The target is a putative restriction endonuclease domain-containing protein from Anaerolineae, possibly a single domain of it, with the sequence: MTVEELAKLPPDQSRGELIRGEFSSMSPAGHSHGSIASNILLFVATFVRDHKLGKTYAAETGFILARDPDTVRAPDAAFVRTERLANQPATGFFEGAPDLAVEVISPSETVDEVESKVIDYLEAGTALVWLIYPRTQTVTIYRSLTDIEILTIEGTLDGGKLLPGFSVSLQEIFE

The starting design is a 71-residue minibinder with the sequence: MSEKEIKKIKEQIEALLERIKLQGRLLKRLLKKVKDEGDGFSDSDVDKVMKHMSILQILIKLLKKKVKKLQ

Backbone model:
Amino acid sequence: MTVEELAKLPPDQSRGELIRGEFSSMSPAGHSHGSIASNILLFVATFVRDHKLGKTYAAETGFILARDPDTVRAPDAAFVRTERLANQPATGFFEGAPDLAVEVISPSETVDEVESKVIDYLEAGTALVWLIYPRTQTVTIYRSLTDIEILTIEGTLDGGKLLPGFSVSLQEIFE
Amino acid sequence: MSEKEIKKIKEQIEALLERIKLQGRLLKRLLKKVKDEGDGFSDSDVDKVMKHMSILQILIKLLKKKVKKLQ
Repeated sequence: MTVEELAKLPPDQSRGELIRGEFSSMSPAGHSHGSIASNILLFVATFVRDHKLGKTYAAETGFILARDPDTVRAPDAAFVRTERLANQPATGFFEGAPDLAVEVISPSETVDEVESKVIDYLEAGTALVWLIYPRTQTVTIYRSLTDIEILTIEGTLDGGKLLPGFSVSLQEIFE
Repeated sequence: MSEKEIKKIKEQIEALLERIKLQGRLLKRLLKKVKDEGDGFSDSDVDKVMKHMSILQILIKLLKKKVKKLQ
């Protein structure tokens, strides 16, 4: 299945991701997953807007990460720097990887699915991947497959070079 | 302790075991990359392995904490 074939599906059959040409449907998220995703998006979007750094995206926004076979991921939150917003199509999925991808990990996701997501984002050029684990109240930060950091509930999530000066406690994220 | 509390702790233990499994796969991926490049183990490669070990140590510490709550 291609991006173009997915776009032709009825709306009730097209909610999901493409993973190397294979369609993976999405179910509605649980309420705590949605609350945490909302918290993270609020903090990131406010910071990005105040500092004019680019654009943020809510859940279900598709990003075309690869072609032939096609991969489209829909992170729970995303950020793209201003200089990468030009030359996007008027409608449809964002062409390219986000600079930041945020994934709130549900209990139903397998190790294989989580590994696949991280690899897909980083290989497509995402600078920063945040994996948010509600059950353990931890965050894993990927700058690459070999540059990884874990934060526990006492820690502070830092935007690094991508979001300079961004800082939020894990307590605020999981509140 | 209630049955609901015990169930929650068991679910957290399972989540931590899955995190440890993921971290192990990432370490294996790093070691395979080093082997395939044929350069041996650089100081930079040692630092990367030590970072993975530090993450595993944190996950094991969290796991011990959860297991002790079942005692």

The site combines helices, strands and loops of the target. Binder helix 1 runs from Arg135 and Thr136, past Tyr133 and Val111, to an acidic stretch formed by Asp112, Glu115 and Glu123. Binder helix 2 lies along Thr146, Asp147, Ile148 and Ile150. Throughout, residues numbered above 100 belong to the target and all others to the binder.

All structures and binding effects are computed by a model, and none is measured. Each design is made from, and compared with, the best one so far, termed the reference.

## Design 1: A15F and H52F

Together, A15F and H52F appear highly beneficial to predicted binding. Ala15 in helix 1 and His52 in helix 2 only graze the target, whereas Phe15 rests against Thr110, Val111 and Tyr133, and Phe52 against Thr146 and Ile148. Nearby, binder Gln23 gains a hydrogen bond to Tyr142, while Gln12 and Arg19 each lose one. The rings plausibly cover underused nonpolar surface, although their contributions cannot be separated. Both are carried forward in the new reference.

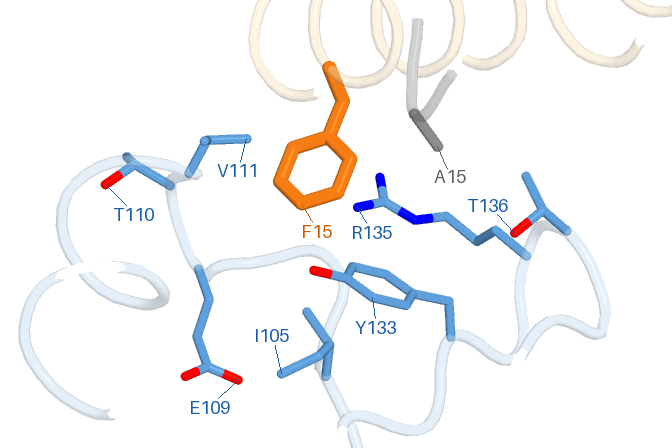
A15F, with the old side chain in gray, the new one in orange, and target residues including Thr110, Val111 and Tyr133 in blue. Only one of the repeated predictions is pictured each time, with dashes for its possible hydrogen bonds; the description keeps to bonds found in a majority of the models.

## Design 2: E18R and L30M

Introduced into the binder, E18R and L30M give a predicted affinity that is severely compromised. In the reference, Glu18 contacts target Val111 and Leu30 contacts Thr146. The mutant cannot be placed reliably on the target, so its contacts offer no explanation, and either mutation could be responsible. Neither is kept.

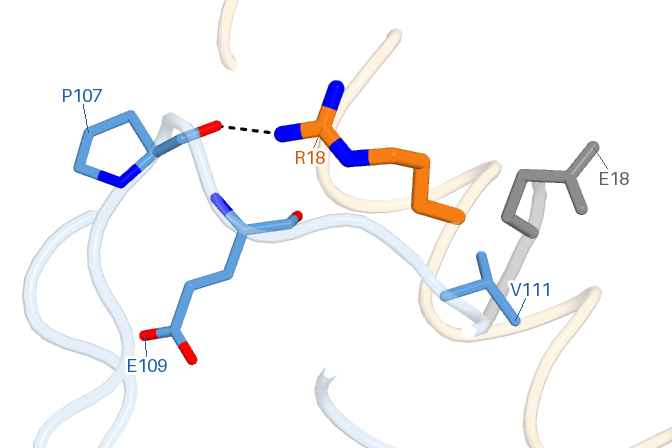
E18R beside target Pro107, Glu109 and Val111.

## Design 3: R19Q

R19Q is predicted to be favorable for binding. Like the arginine it replaces in helix 1, Gln19 lies against target Tyr133 and hydrogen-bonds to Thr136 and Thr138. Elsewhere, Glu11 regains its salt bridge to Arg135 and Gln12 its hydrogen bond to that residue's backbone, while Phe15 leaves Thr110 and Val111. A shorter, neutral amide may satisfy the threonines while letting the helix settle more comfortably. This design becomes the reference.

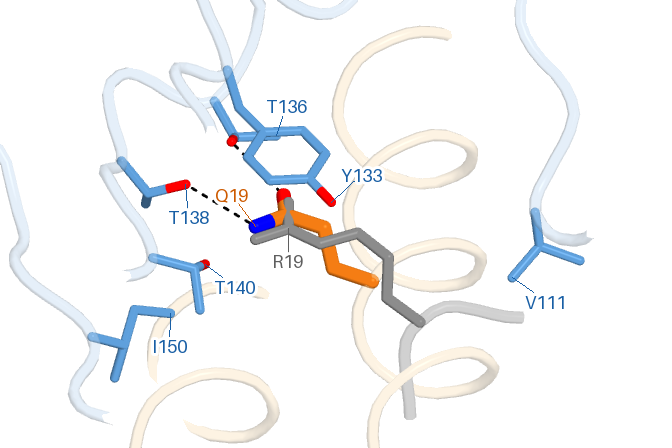
R19Q with target Tyr133, Thr136 and Thr138.

## Design 4: I55K

The expectation is that I55K greatly weakens binding. Lys55 in helix 2 touches the same target residues as Ile55, namely Ile148 and Ile150, so the difference probably lies in chemistry. A flexible, charged side chain is a poor substitute for a branched hydrocarbon against two isoleucines, where its amine may be partly deprived of water. Ile55 is retained.

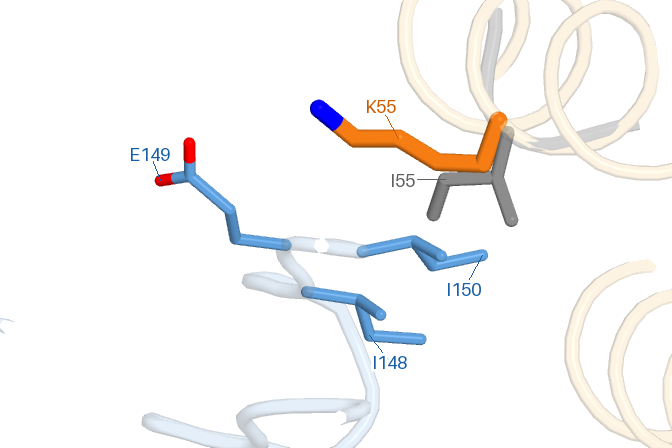
I55K against target Ile148, Glu149 and Ile150.

## Design 5: E18M

E18M appears beneficial to modelled binding. Glu18 in helix 1 now only brushes target Thr110 and Val111, whereas Met18 fits against Val111, Val114 and Tyr133. Binder Glu11 also adds packing against Arg135. The patch facing position 18 is largely hydrophobic, and a pliable, nonpolar side chain presumably covers it better than a carboxylate can. The mutation joins the reference.

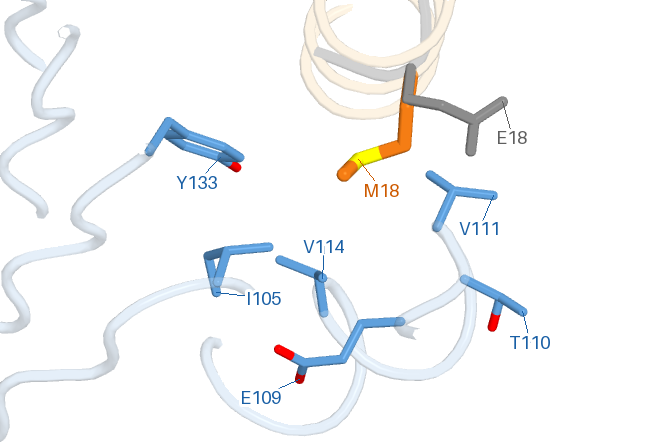
E18M among target Val111, Val114 and Tyr133.

## Design 6: Q19L

With Q19L in the binder, predicted affinity falls sharply. No dependable pose is obtained, so the cause must be inferred from the reference. Leucine is close to glutamine in size but cannot form its hydrogen bonds to target Thr136 and Thr138, suggesting that packing on Tyr133 is not enough here. Gln19 stays.

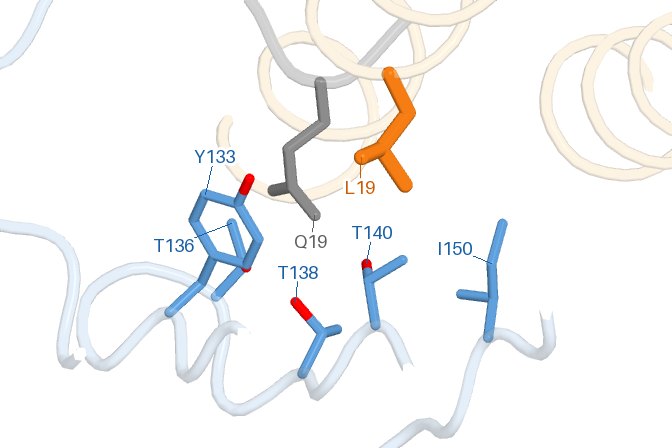
Q19L near target Tyr133, Thr136 and Thr138.

## Design 7: M50F

M50F is computed to be neutral for binding. Neither Met50 nor Phe50 in helix 2 makes lasting contact with the target, which probably explains the tolerance. Binder Glu11 loses its packing against Arg135 at no evident cost. The reference is unchanged.

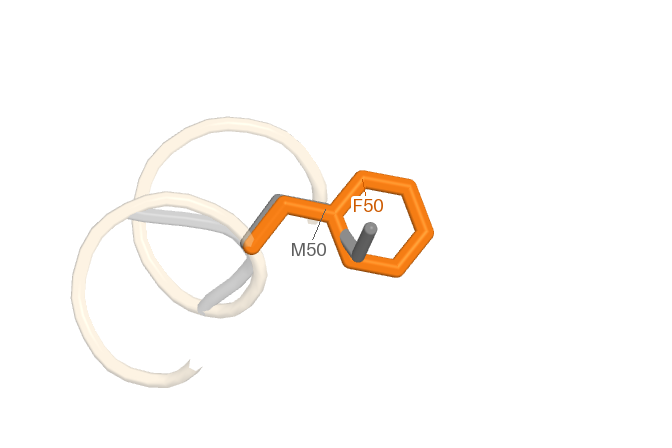
M50F, with no target residue close enough to be drawn.

## Design 8: Q12L

The model suggests that Q12L weakens binding substantially. Gln12 in helix 1 hydrogen-bonds to the backbone of target Arg135, which a leucine side chain cannot do. The mutant has no convincing bound arrangement, consistent with this bond helping to position the start of the helix. The mutation is discarded.

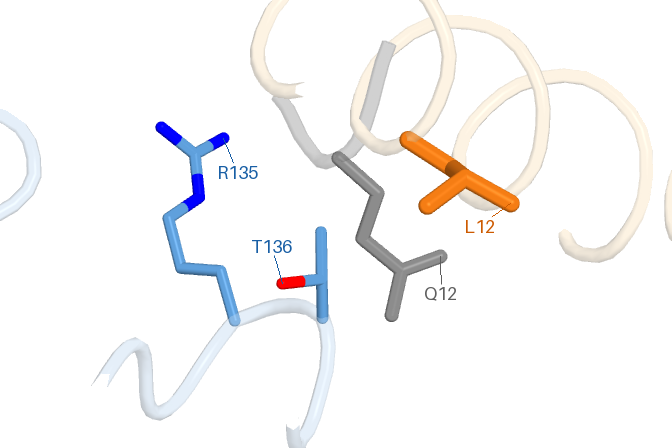
Q12L beside target Arg135 and Thr136.

## Design 9: E11D and K51E

E11D and K51E appear jointly detrimental to predicted binding. Asp11, one methylene shorter than Glu11, hardly reaches target Arg135 and loses both the packing and the salt bridge. In helix 2, Glu51 replaces the salt bridge from Lys51 to Asp147 with two neighboring negative charges. Either change could account for the decline, and neither is adopted.

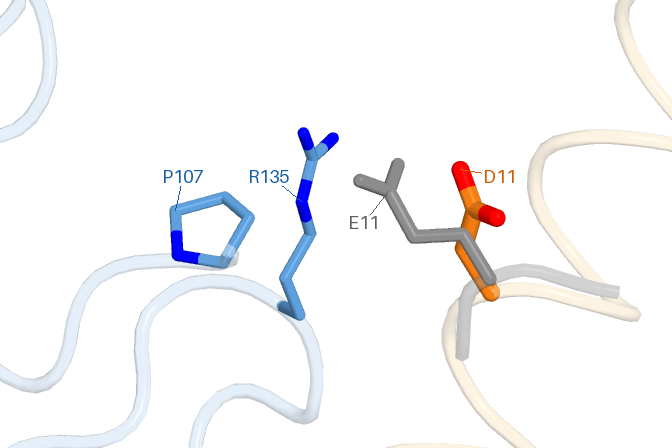
E11D with target Pro107 and Arg135.

## Design 10: Q19S and R25Y

Introduced together, Q19S and R25Y give a much poorer computed affinity, and the position of the binder becomes uncertain. Serine is probably too short to bridge target Thr136 and Thr138 as Gln19 does. Tyrosine lacks the charge with which Arg25 pairs with Asp112 and Glu115. Both mutations alter polar contacts of helix 1, so neither can be singled out, and the reference stands.

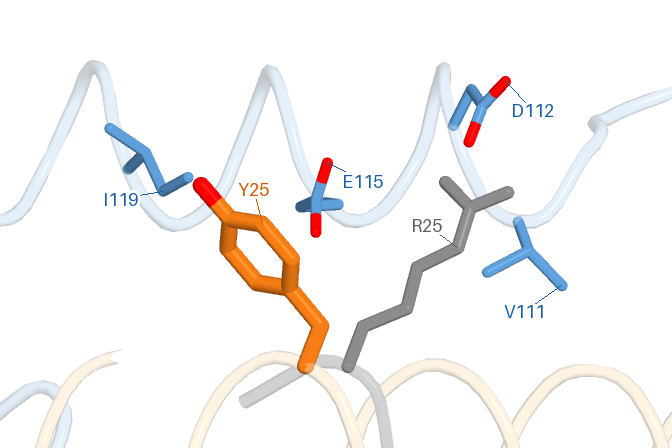
R25Y near target Val111, Asp112 and Glu115.

## Design 11: L16Y and K21E

The combination of L16Y and K21E is predicted to be unfavorable for binding. Tyr16 still lies on target Thr136 and Glu21 on Val111, as their predecessors do. Apart from Glu11 losing its packing on Arg135, which is harmless in design 7, the contacts reveal no cause. Added negative charge near target Asp112 is one possibility. Both mutations are dropped.

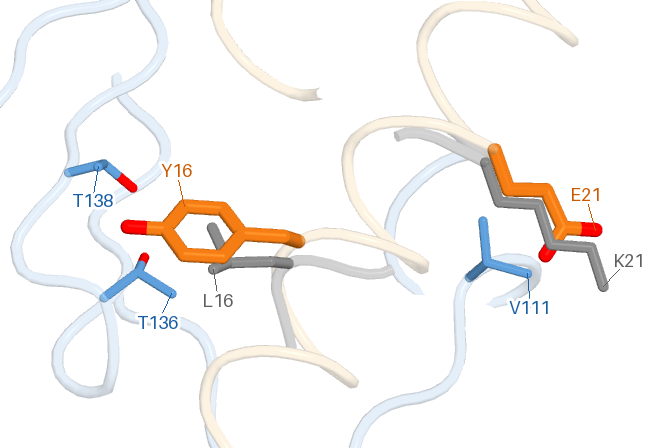
L16Y and K21E with target Val111, Thr136 and Thr138.

## Design 12: R25P and L59W

R25P and L59W are expected to weaken binding severely, and the complex cannot be modelled with confidence. Proline removes the salt bridges from Arg25 to target Asp112 and Glu115 and is likely to distort helix 1. Tryptophan may be too bulky where Leu59 of helix 2 meets Ile150. These explanations cannot be distinguished, and the reference is kept.

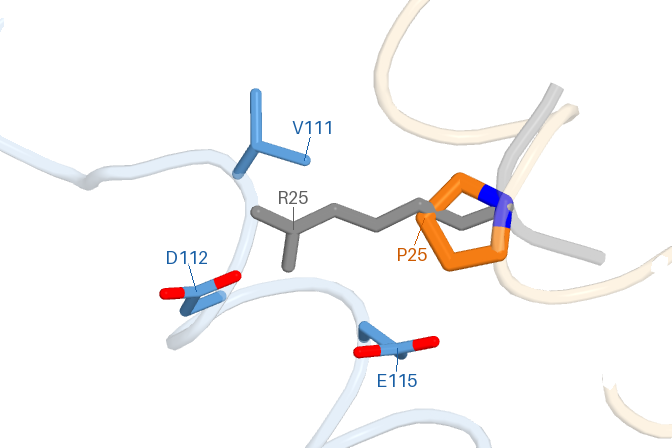
R25P beside target Val111, Asp112 and Glu115.

## Design 13: M18Y

M18Y appears detrimental to computed binding. Tyr18 preserves the contacts of Met18 with target Val111, Val114 and Tyr133, extends to Ile105, Glu109 and Thr110, and hydrogen-bonds to the backbone of the last two. Further along the helix, Arg29 loses contact with Leu145. The rigid ring may shift the helix or crowd the target loop, but the contacts do not settle this. A larger footprint is evidently no guarantee of improvement, and Met18 remains.

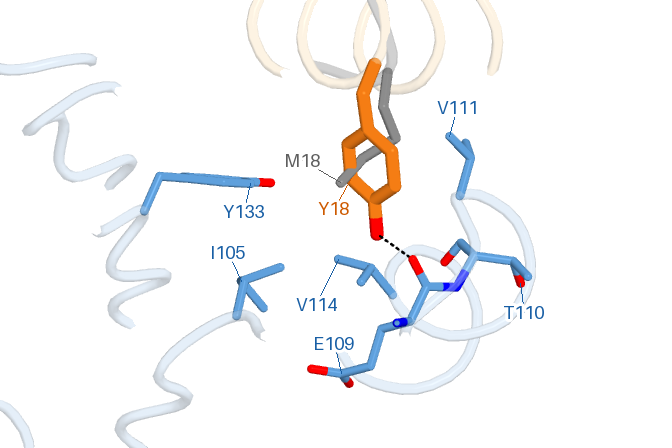
M18Y with target Ile105, Glu109, Thr110, Val111, Val114 and Tyr133.

## Design 14: R25E

Placed in the binder alone, R25E gives a predicted affinity that is compromised. Arg25 lies across target Val111 and Glu115 and forms salt bridges with Asp112 and Glu115, whereas Glu25 makes only marginal contact with Glu115. Packing of Met18 on Tyr133 and of Glu11 on Arg135 is also lost. This single mutation supports the inference that the acidic target helix prefers a positive partner, and Arg25 is retained.

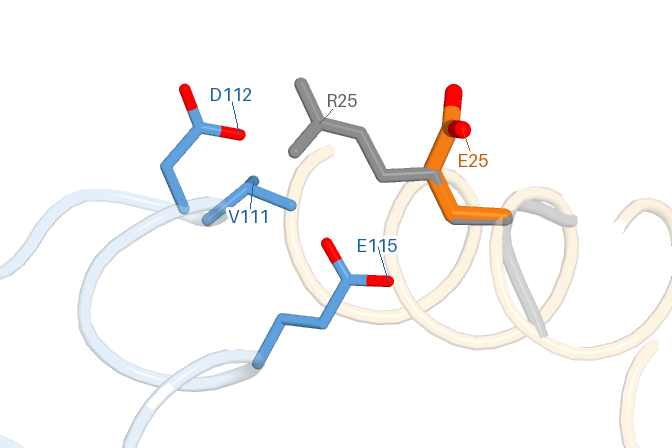
R25E facing target Val111, Asp112 and Glu115.

## Design 15: K48L and K51E

K48L with K51E is strongly unfavorable for modelled binding and yields no trustworthy pose. In the reference, these helix 2 lysines rest on target Thr146 and pair with Asp147, respectively. Repulsion between Glu51 and Asp147 would fit both this result and design 9, although K51E is never tested alone. Both lysines stay.

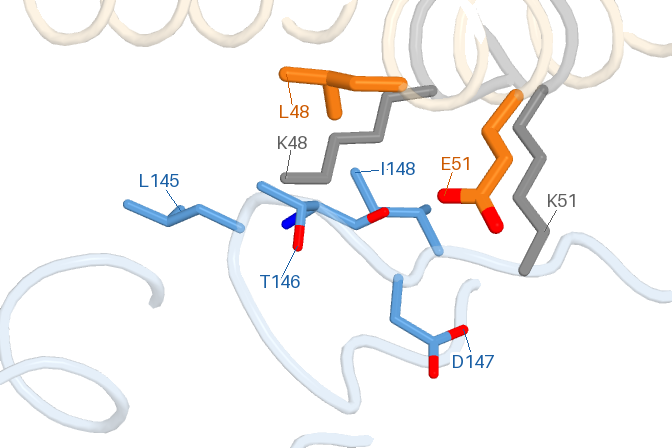
K48L and K51E along target Leu145, Thr146, Asp147 and Ile148.

## Design 16: Q19V and R29L

The prediction is that Q19V and R29L weaken binding considerably, leaving its geometry unresolved. Valine cannot hydrogen-bond to target Thr136 and Thr138, and it favors helices less than glutamine does. Leu29 might preserve the contact of Arg29 with Leu145, but not its salt bridge to Glu123. Design 6 makes position 19 a likely contributor without clearing position 29. Neither mutation is carried forward.

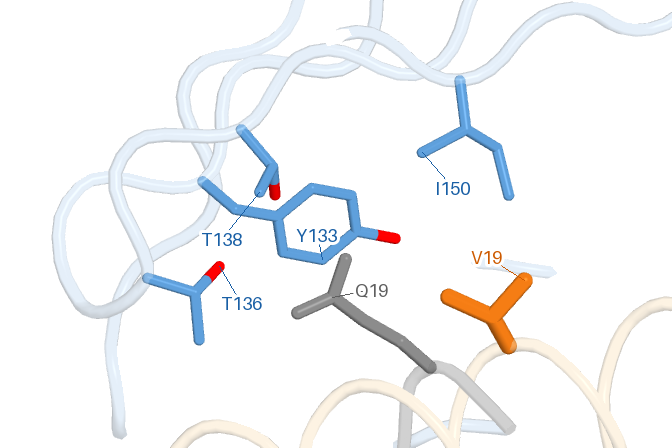
Q19V near target Tyr133, Thr136 and Thr138.

## Design 17: Q12H and R29A

Q12H and R29A appear highly detrimental to predicted binding. His12 maintains the hydrogen bond to the backbone of target Arg135 and adds packing against that residue. Ala29, by contrast, reaches neither Glu123 nor Leu145, and nearby Arg25 no longer packs against Glu115. The contacts point toward the loss of Arg29, though the pairing prevents a firm assignment. The reference is unchanged.

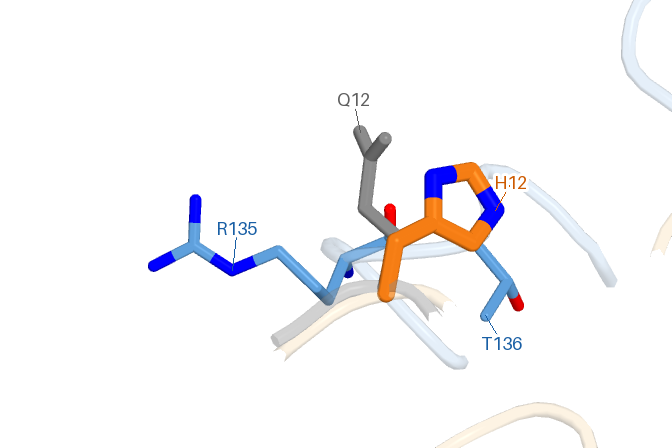
Q12H beside target Arg135 and Thr136.

## Design 18: F15Y and L22H

Introduced into the binder, F15Y and L22H give a greatly reduced computed affinity. In the current reference, Phe15 sits against target Ser106, Pro107 and Arg135. Tyr15 adds Ile105, Tyr133 and Thr136, with a hydrogen bond to the Ile105 backbone. His22 keeps the contact of Leu22 with Glu115 and hydrogen-bonds to Tyr142. However, Arg25, Arg29 and Leu30 lose their packing on Glu115, Leu145 and Thr146, respectively. The new polar groups may be accommodated at the expense of the rest of helix 1, and neither mutation is kept.

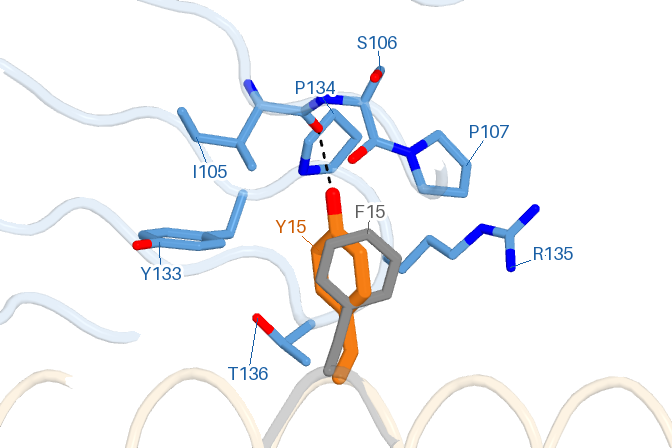
F15Y among target Ile105, Ser106, Pro107, Tyr133, Arg135 and Thr136.

## Preferences of the target

The best design overall is design 5, which carries A15F, E18M, R19Q and H52F. It is predicted to bind far better than the starting design, through a confidently modelled interface.

Its sequence is: MSEKEIKKIKEQIEFLLMQIKLQGRLLKRLLKKVKDEGDGFSDSDVDKVMKFMSILQILIKLLKKKVKKLQ

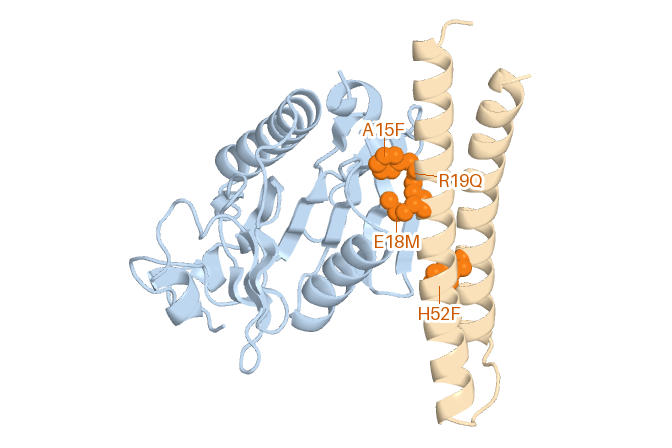
The final complex, with the target in pale blue, the binder in pale orange and side chains that differ from the start as orange spheres.

The predictions favor nonpolar side chains over the target's hydrophobic surfaces: methionine at binder position 18 against Val111, Val114 and Tyr133, and isoleucine at 55 against Ile148 and Ile150. Phenylalanines at 15 and 52 are favored as a pair, resting near Pro107 and Ile148, respectively.

They also favor polar side chains of sufficient reach, with glutamine at 19 for Thr136 and Thr138, and a hydrogen-bonding residue such as glutamine at 12 for the Arg135 backbone. Charges are best kept complementary, most clearly with Arg25 opposite Asp112 and Glu115. Evidence from paired mutations suggests the same for Arg29 with Glu123, Lys51 with Asp147 and Glu11 with Arg135.

The changes to avoid, on these predictions, are nonpolar residues at 12 or 19, lysine at 55, acidic residues facing the target's carboxylates, and bulkier or more polar replacements that add local contacts while loosening the rest of helix 1.